Client: The target is a KTSC domain-containing protein from Weissella.

Target sequence: MEWIPVVSSNLNAIYYDAADSTIYINFKNGTAYAYPNTSIELFNDLLSAPSKGQFHHLYIKHLPYRRIS

Starting antibody Fv: VH: QVQLQQSGPELEKPGASVKISCKASGYTYTNIVFNWVKQSHGKSLEWIGLINAGSDFTSYNQKFRGKATLTVDKSSSTAYMDLLSLTSEDSAVYFCARFRPRSMSLAYWGSGTPVTVSS VL: DIELTQSPAIMSASPGEKVTMTCSASSSDDPMHWYQQKSGTSPKRWIYDTSKLASGVPGRFSGSGSGNSYSLTISSVEAEDDATYYCQQFDSLLVTFGSGTKVEIK

This is the structural model for those sequences.
Amino acid sequence: MEWIPVVSSNLNAIYYDAADSTIYINFKNGTAYAYPNTSIELFNDLLSAPSKGQFHHLYIKHLPYRRIS
Amino acid sequence: QVQLQQSGPELEKPGASVKISCKASGYTYTNIVFNWVKQSHGKSLEWIGLINAGSDFTSYNQKFRGKATLTVDKSSSTAYMDLLSLTSEDSAVYFCARFRPRSMSLAYWGSGTPVTVSS
Amino acid sequence: DIELTQSPAIMSASPGEKVTMTCSASSSDDPMHWYQQKSGTSPKRWIYDTSKLASGVPGRFSGSGSGNSYSLTISSVEAEDDATYYCQQFDSLLVTFGSGTKVEIK
Repeated sequence: MEWIPVVSSNLNAIYYDAADSTIYINFKNGTAYAYPNTSIELFNDLLSAPSKGQFHHLYIKHLPYRRIS
Repeated sequence: QVQLQQSGPELEKPGASVKISCKASGYTYTNIVFNWVKQSHGKSLEWIGLINAGSDFTSYNQKFRGKATLTVDKSSSTAYMDLLSLTSEDSAVYFCARFRPRSMSLAYWGSGTPVTVSS
Repeated sequence: DIELTQSPAIMSASPGEKVTMTCSASSSDDPMHWYQQKSGTSPKRWIYDTSKLASGVPGRFSGSGSGNSYSLTISSVEAEDDATYYCQQFDSLLVTFGSGTKVEIK
């Protein structure tokens, strides 16, 4: 898994796996989550957002997820 | 090509309630966040709140808690705002607007729904 | 709890003049966005992410700023620039608008 480091108060790194249509988010508190059934377009919007923490809260936090660490 | 189509003008009496709508079209989409904005005649823009159409998550301006209720119909990509217990202070044009997700800026605006509250 | 203070509230300008309006944020370092609204119409996104022009916005417009202080500048005003301009931020899941700067072109 090749994490993309980001500048954020809450997020440490993000990744998109096109093979399983899943956004992965690693948080600064050491937790990580998988968000299945998400589009590359949503991932690119997250990657481009000026505040990734606010983007996560608005667009991602309430989606189905699995904790992976 | 993204459009926000708002319901037509409303004329109501004090104490009544009104429900106005905003339908999104022009894109295939899964994560629309609708914003509602009040503008009284000759006045500035006041943000009322937002709702995520996919999750029903809401955030409100504290001033409008108890006055406005935001809901969505995901199947029709339509947002609704209920205004309760109308007074003359509620007379305004109400806009819906949609975030551009990459910027959290309001890239798309409806034409506005005038609401007039008269005795 | 962001408050946005716009200044001036009203200004007049002649075609060709440079105008600058400001938006002061009380506590945020978030990007500033600007909207143009002409009488009787919906606002239009004009400048976003502090300095990026929305599609179709003339090159005479520019935005700048950081921290507490942001500005919108029109390098050489034209009659079509007669409008009210609002600043906006998104912080703590709240949208805040400034009170607006009305630009009147003589």

Consultant: Every structure and every effect on binding discussed here is a computed prediction, not a measurement.

Client: Numbering each chain sequentially, what does heavy-chain N31S+P101R do?

Consultant: Predicted binding is greatly improved. In CDR-H3, Pro101 rests against target Tyr59, whereas Arg101 also reaches target Leu42 and Phe55 and forms a salt bridge with target Asp45. In CDR-H1, Ser31 gives up the hydrogen bond from Asn31 to the target's Tyr59 backbone. Arginine seems suited to this spot, with a long stem for the hydrophobic residues and a charged tip for the acid, but the two mutations share the credit here. This mutant becomes the template.

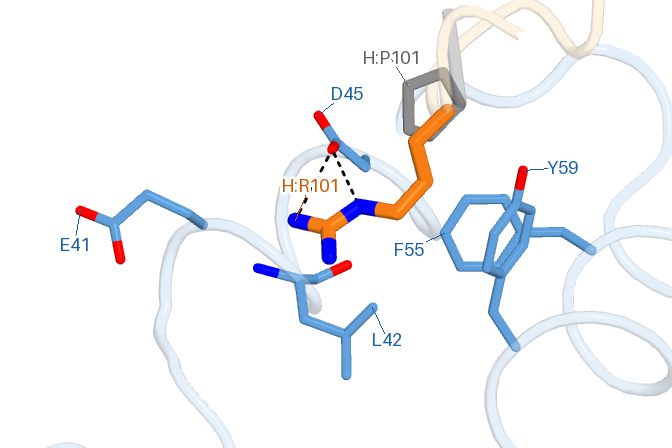
Heavy-chain P101R, with the old side chain in gray, the new one in orange, and target Glu41, Leu42, Asp45, Phe55 and Tyr59 in blue. These views use one predicted model apiece and draw its polar contacts as dashes; the discussion ignores those that don't recur across predictions.

Client: What about light-chain P31F?

Consultant: Predicted affinity is lower, so the template stays. Proline and phenylalanine at this CDR-L1 position both lie against target Pro50. Elsewhere, light-chain Leu93 stops packing against target Gln54, and heavy-chain Phe57 picks up target His62. These shifts offer no clear explanation.

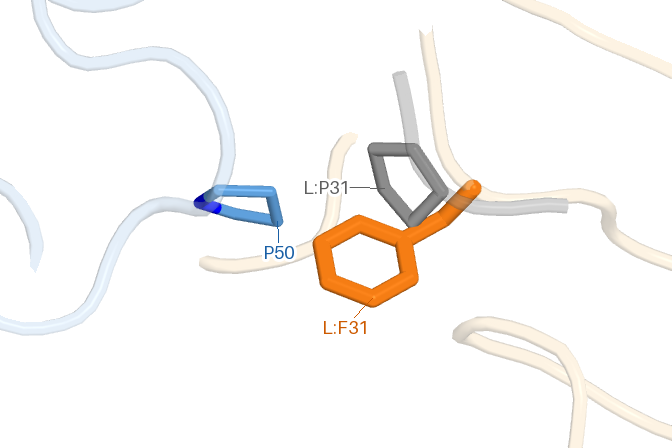
Light-chain P31F beside target Pro50.

Client: And heavy-chain F99L?

Consultant: It is predicted to be harmful and is not kept. Phe99 in CDR-H3 presses against target Leu58, while leucine only grazes that residue and target Tyr59. Both side chains are hydrophobic, so the ring's size and shape probably matter.

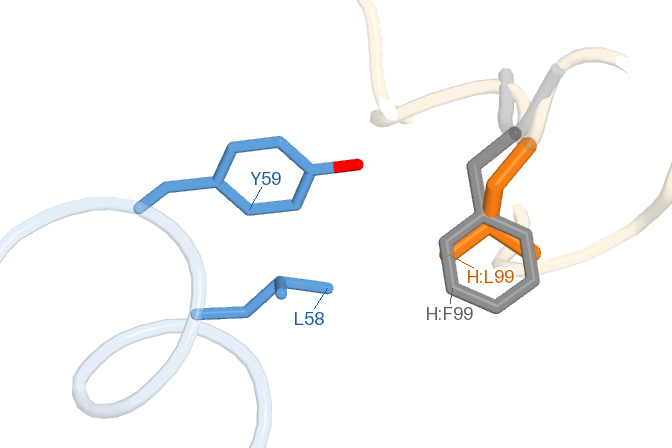
Heavy-chain F99L near target Leu58 and Tyr59.

Client: How does heavy-chain F99R+R101V fare?

Consultant: Predicted binding is sharply reduced, and the template stands. The mutant cannot be placed reliably on the target, so its contacts are unknown. It removes both the ring that meets target Leu58 and the arginine that pairs with target Asp45. An arginine two positions earlier in the loop apparently does not compensate.

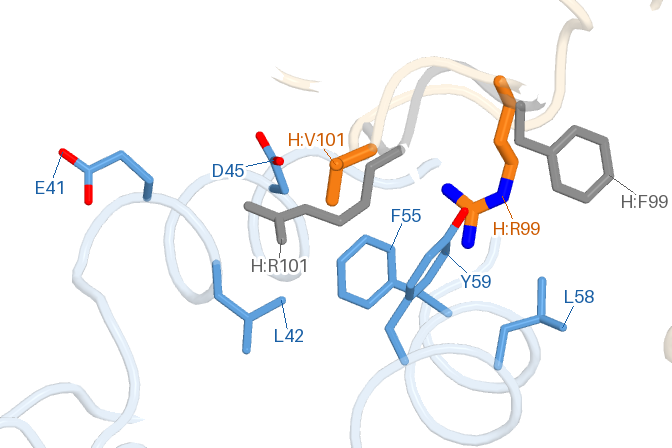
Heavy-chain F99R+R101V laid onto the template's pose, near target Asp45, Phe55, Leu58 and Tyr59.

Client: What happens with heavy-chain R101L + light-chain L93I?

Consultant: Predicted affinity is much lower, and neither mutation is kept. In the template, heavy-chain Arg101 supplies a salt bridge, while Leu93 in CDR-L3 touches target Gln54, His57 and Leu58. Losing the charge or branching the light-chain side chain closer to its backbone could each hurt, but there is no trustworthy model of this complex to consult.

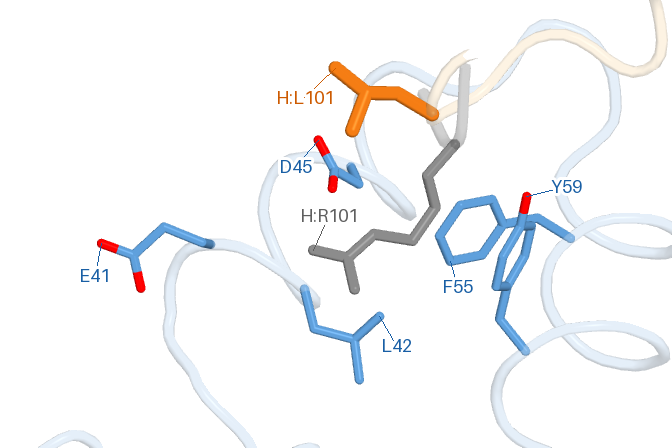
Heavy-chain R101L with target Leu42, Asp45, Phe55 and Tyr59.

Client: What does heavy-chain F57I do?

Consultant: It is predicted to be very harmful, so Phe57 stays. This CDR-H2 ring lies against target His57 and Leu58. Isoleucine keeps the leucine contact but trades target His57 for His62, and light-chain Leu93 loses its packing and backbone hydrogen bond with target Gln54. A flat aromatic face may suit the target's His57 better than a short, branched side chain.

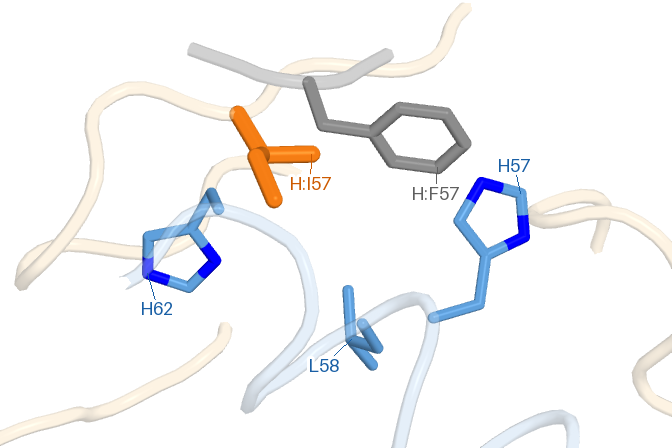
Heavy-chain F57I beside target His57, Leu58 and His62.

Client: And heavy-chain S55Y, in the same loop?

Consultant: Predicted binding is greatly reduced, and the mutant is set aside. Serine touches target His62, and tyrosine adds target Leu63. However, heavy-chain Phe57 leaves target His57, while target Gln54 loses heavy-chain Met104 and its hydrogen bond from the light-chain Phe90 backbone. The bulky ring may gain its local contact by displacing the rest of the interface.

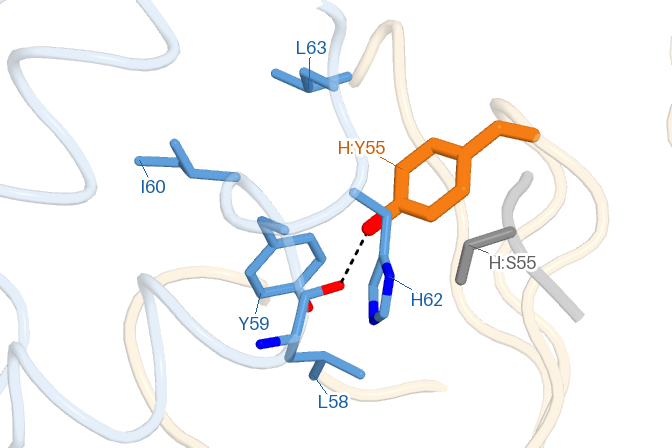
Heavy-chain S55Y near target Leu58, His62 and Leu63.

Client: What about heavy-chain F99L+M104I?

Consultant: Predicted affinity is far lower, so the template is retained. Leu99 again only brushes the target. Met104 in CDR-H3 spans target Ser51, Gln54, Phe55, Leu58 and Tyr59, of which isoleucine keeps just Phe55 and Leu58. Since F99L alone costs less, the shorter reach of isoleucine probably adds to the damage.

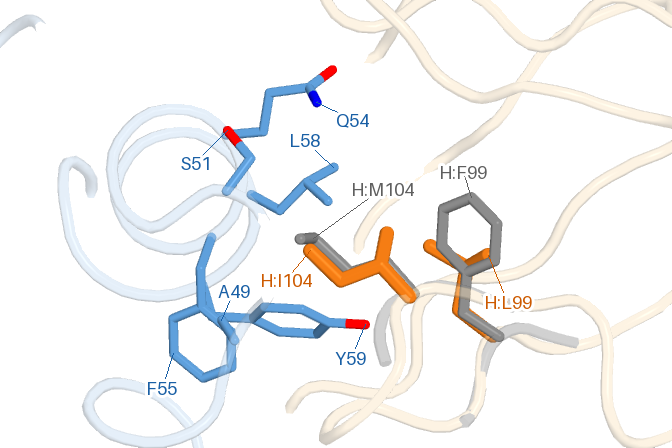
Heavy-chain F99L+M104I with target Ser51, Gln54, Phe55, Leu58 and Tyr59.

Client: How about heavy-chain M104L + light-chain L93Q?

Consultant: The pair is predicted to be very harmful and is dropped. Heavy-chain Leu104 retains only target Gln54 and Tyr59 from methionine's broad footprint. Light-chain Gln93 gains a hydrogen bond to target His57, but both it and neighboring Ser92 lose their backbone hydrogen bonds to target Gln54. The new polar contact seems a poor exchange, though neither mutation can be blamed alone.

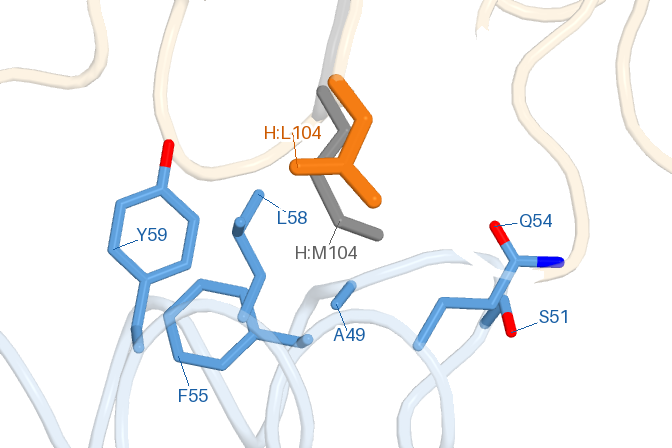
Heavy-chain M104L near target Gln54, Phe55, Leu58 and Tyr59.

Client: What does heavy-chain R101V do by itself?

Consultant: Predicted binding is strongly reduced, so arginine stays. Valine touches target Asp45, Phe55 and Tyr59, but it cannot form the salt bridge and no longer reaches target Leu42. Contacts with target Gln54 and His57 also slip elsewhere. This suggests that a small hydrophobic side chain cannot replace arginine's combination of length and charge.

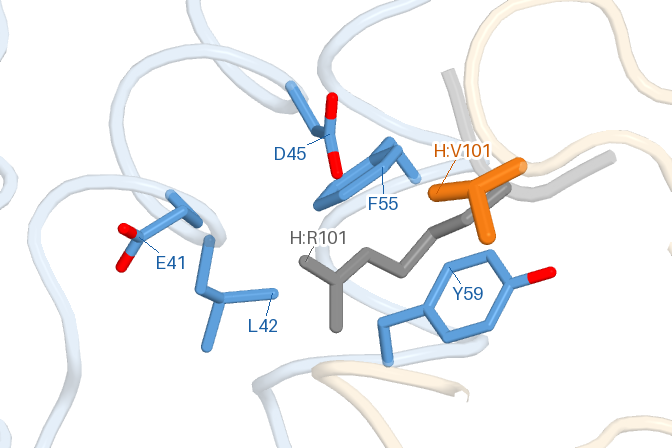
Heavy-chain R101V beside target Leu42, Asp45, Phe55 and Tyr59.

Client: And heavy-chain F99R + light-chain F90G?

Consultant: Predicted affinity is much lower, and the template holds. Both original rings lean on target Leu58, and Phe90 in CDR-L3 also meets target Gln54. The mutant has no dependable bound arrangement, but replacing these rings with a charge and a glycine would plausibly strip away hydrophobic cover.

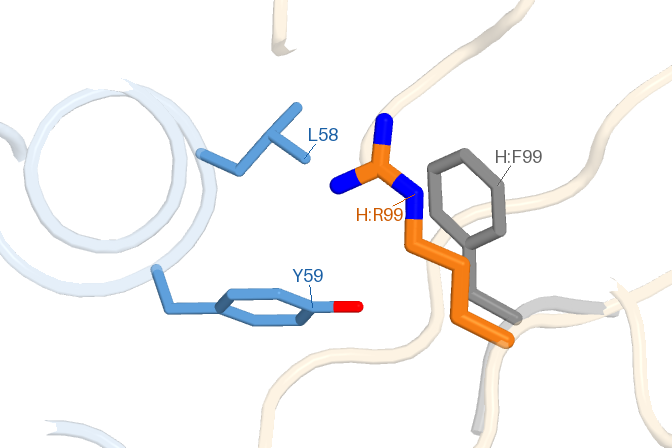
Heavy-chain F99R laid onto the template's pose, near target Leu58 and Tyr59.

Client: What is the outcome for heavy-chain S55H?

Consultant: Predicted binding is reduced, so serine remains. Histidine touches target His62 just as serine does, while light-chain Leu93 loses its packing against target Gln54. Taken with the larger penalty for tyrosine, this suggests that the position prefers a small residue.

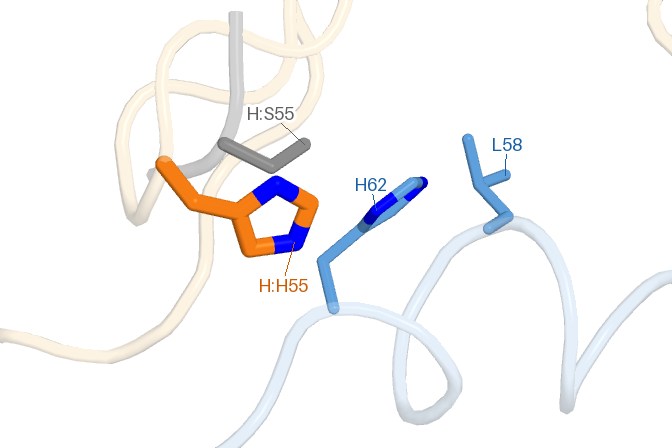
Heavy-chain S55H with target Leu58 and His62.

Client: What about heavy-chain L50V+R101K?

Consultant: This is predicted to be very harmful and is not adopted. In the template, Leu50 in CDR-H2 only skims target Leu58, while heavy-chain Arg101 bridges to target Asp45. Lysine preserves the charge but lacks arginine's flat, hydrogen-bonding guanidinium group. That may matter, but with two mutations and no reliable placement of the mutant, the cause stays open.

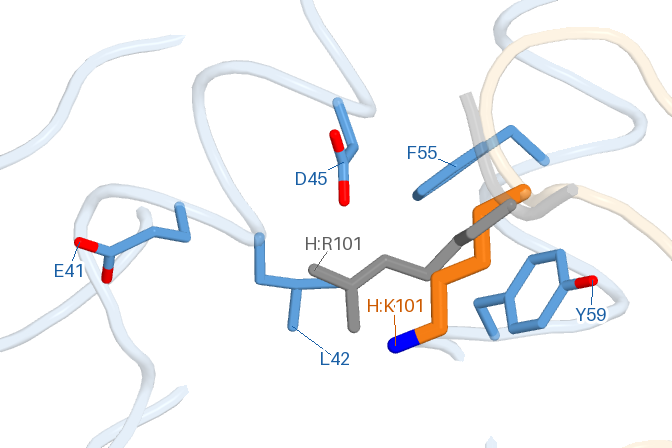
Heavy-chain R101K near target Leu42, Asp45, Phe55 and Tyr59.

Client: And heavy-chain R102H?

Consultant: Predicted affinity is lower, leaving the template as it is. Arg102 in CDR-H3 forms its own salt bridge with target Asp45 and touches target Ser48. Histidine stays against the aspartate but loses both of those interactions, probably because it is shorter and mostly uncharged.

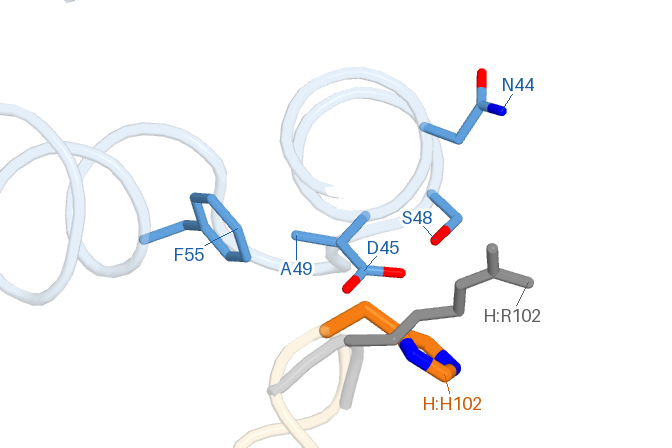
Heavy-chain R102H beside target Asn44, Asp45 and Ser48.

Client: How does heavy-chain S103D+M104F fare?

Consultant: Predicted binding is improved, making this the new template. Like methionine, Phe104 covers target Gln54, Phe55, Leu58 and Tyr59, and it exchanges target Ser51 for Pro50. A broad ring may fill this largely hydrophobic patch in a way that isoleucine and leucine do not. Heavy-chain residue 103 only grazes target Pro50 as either serine or aspartate, but a contribution from its new charge cannot be excluded.

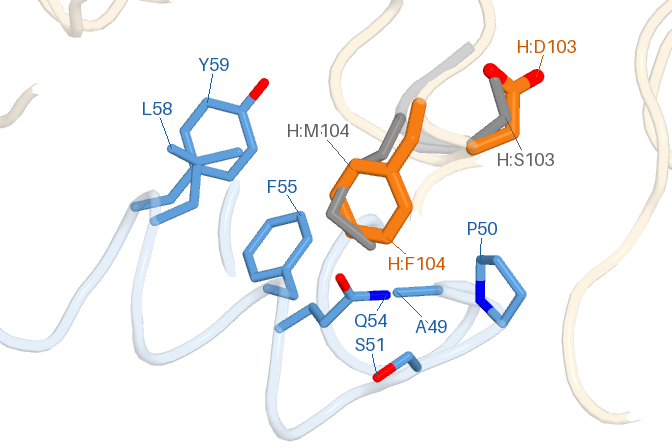
Heavy-chain S103D+M104F with target Pro50, Ser51, Gln54, Phe55, Leu58 and Tyr59.

Client: What does light-chain P31F do on this template?

Consultant: Here it is predicted to be helpful, and it joins the template. Either side chain lies against target Pro50, so the contacts alone do not explain the reversal. Heavy-chain Phe104 now touches that same proline, and perhaps the two rings enclose it together. A mutation's predicted effect can depend on its neighbors, even on the other chain.

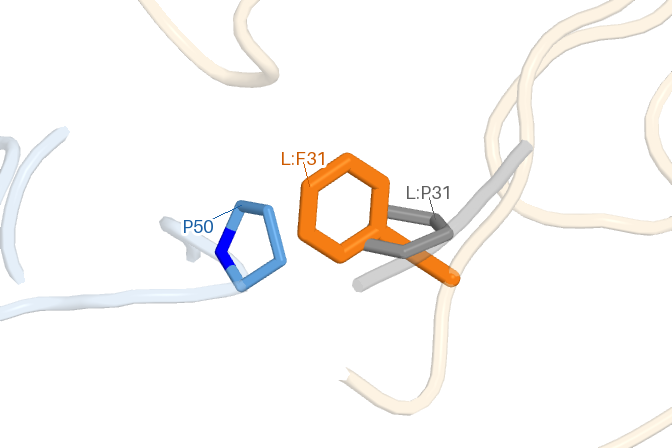
Light-chain P31F next to target Pro50.

Client: What about heavy-chain R102W?

Consultant: Predicted binding is reduced, so arginine is retained. Tryptophan preserves the packing against target Asp45 and Ser48, but the salt bridge disappears. As with histidine, the likely lesson is that touching the aspartate is worth less than pairing with its charge.

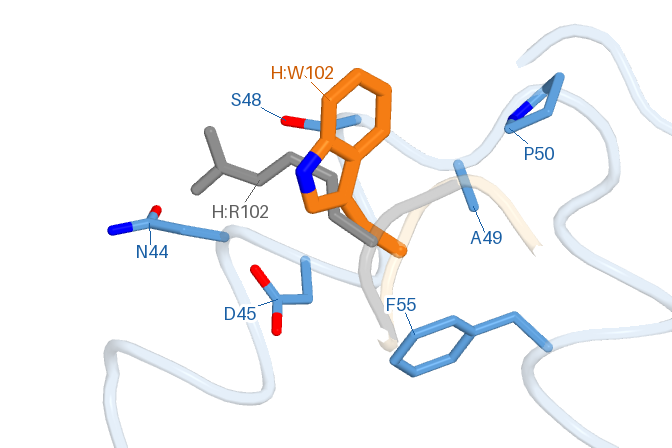
Heavy-chain R102W near target Asn44, Asp45, Ser48 and Pro50.

Client: And heavy-chain R101P?

Consultant: Predicted affinity is lower, and the template stays. The restored proline touches target Asp45, Phe55 and Tyr59 but lacks the salt bridge and the reach to target Leu42. Heavy-chain Tyr29 now meets target Glu41 and hydrogen-bonds to target Asp45, which may cushion the loss. This reversal supports a contribution from arginine itself to the first mutant's gain.

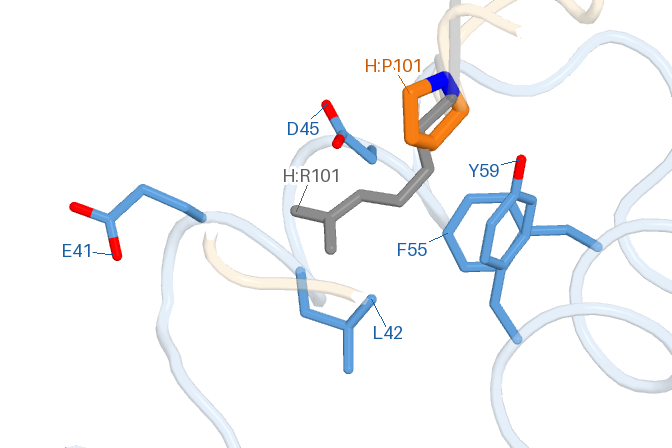
Heavy-chain R101P with target Glu41, Leu42, Asp45, Phe55 and Tyr59.

Client: Which design is best overall?

Consultant: The current template, carrying heavy-chain N31S+P101R+S103D+M104F and light-chain P31F. Its predicted binding is greatly improved over the start, and its interface is modeled with confidence.

Final sequence: VH: QVQLQQSGPELEKPGASVKISCKASGYTYTSIVFNWVKQSHGKSLEWIGLINAGSDFTSYNQKFRGKATLTVDKSSSTAYMDLLSLTSEDSAVYFCARFRRRDFSLAYWGSGTPVTVSS VL: DIELTQSPAIMSASPGEKVTMTCSASSSDDFMHWYQQKSGTSPKRWIYDTSKLASGVPGRFSGSGSGNSYSLTISSVEAEDDATYYCQQFDSLLVTFGSGTKVEIK

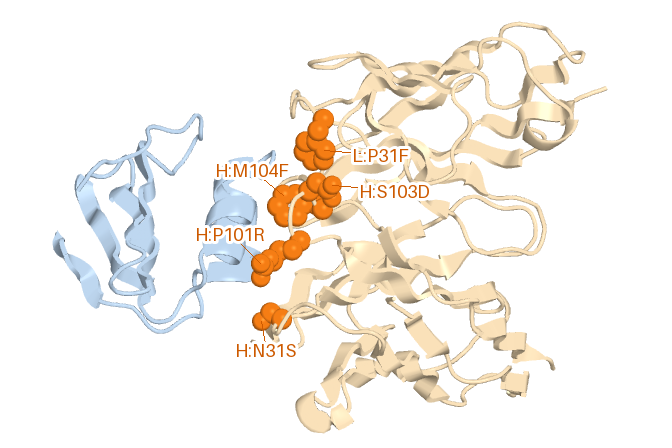
The whole final complex, with the target in pale blue, the binder in pale orange, and side chains that differ from the start as orange spheres.

Client: So what does this target want from a binder?

Consultant: The predictions favor arginines at heavy-chain 101 and 102, both paired with target Asp45, with the first also lying along target Leu42, Phe55 and Tyr59. They favor aromatic rings around target Leu58, supplied by heavy-chain Phe57, Phe99 and Phe104 and light-chain Phe90. Light-chain Phe31 against target Pro50 is favored only once heavy-chain Asp103 and Phe104 are present. Hydrogen bonds complete the modeled interface, from the backbone of light-chain residues 90 to 93 to target Gln54, and from heavy-chain Asn52 to the target's Leu58 backbone.

The predictions disfavor removing either arginine, swapping the rings at heavy-chain 57 or 99 for smaller aliphatic side chains, and adding bulk at heavy-chain 55. Branched residues at heavy-chain 104 and replacements for light-chain Leu93 also look unfavorable, although that evidence comes only from double mutants.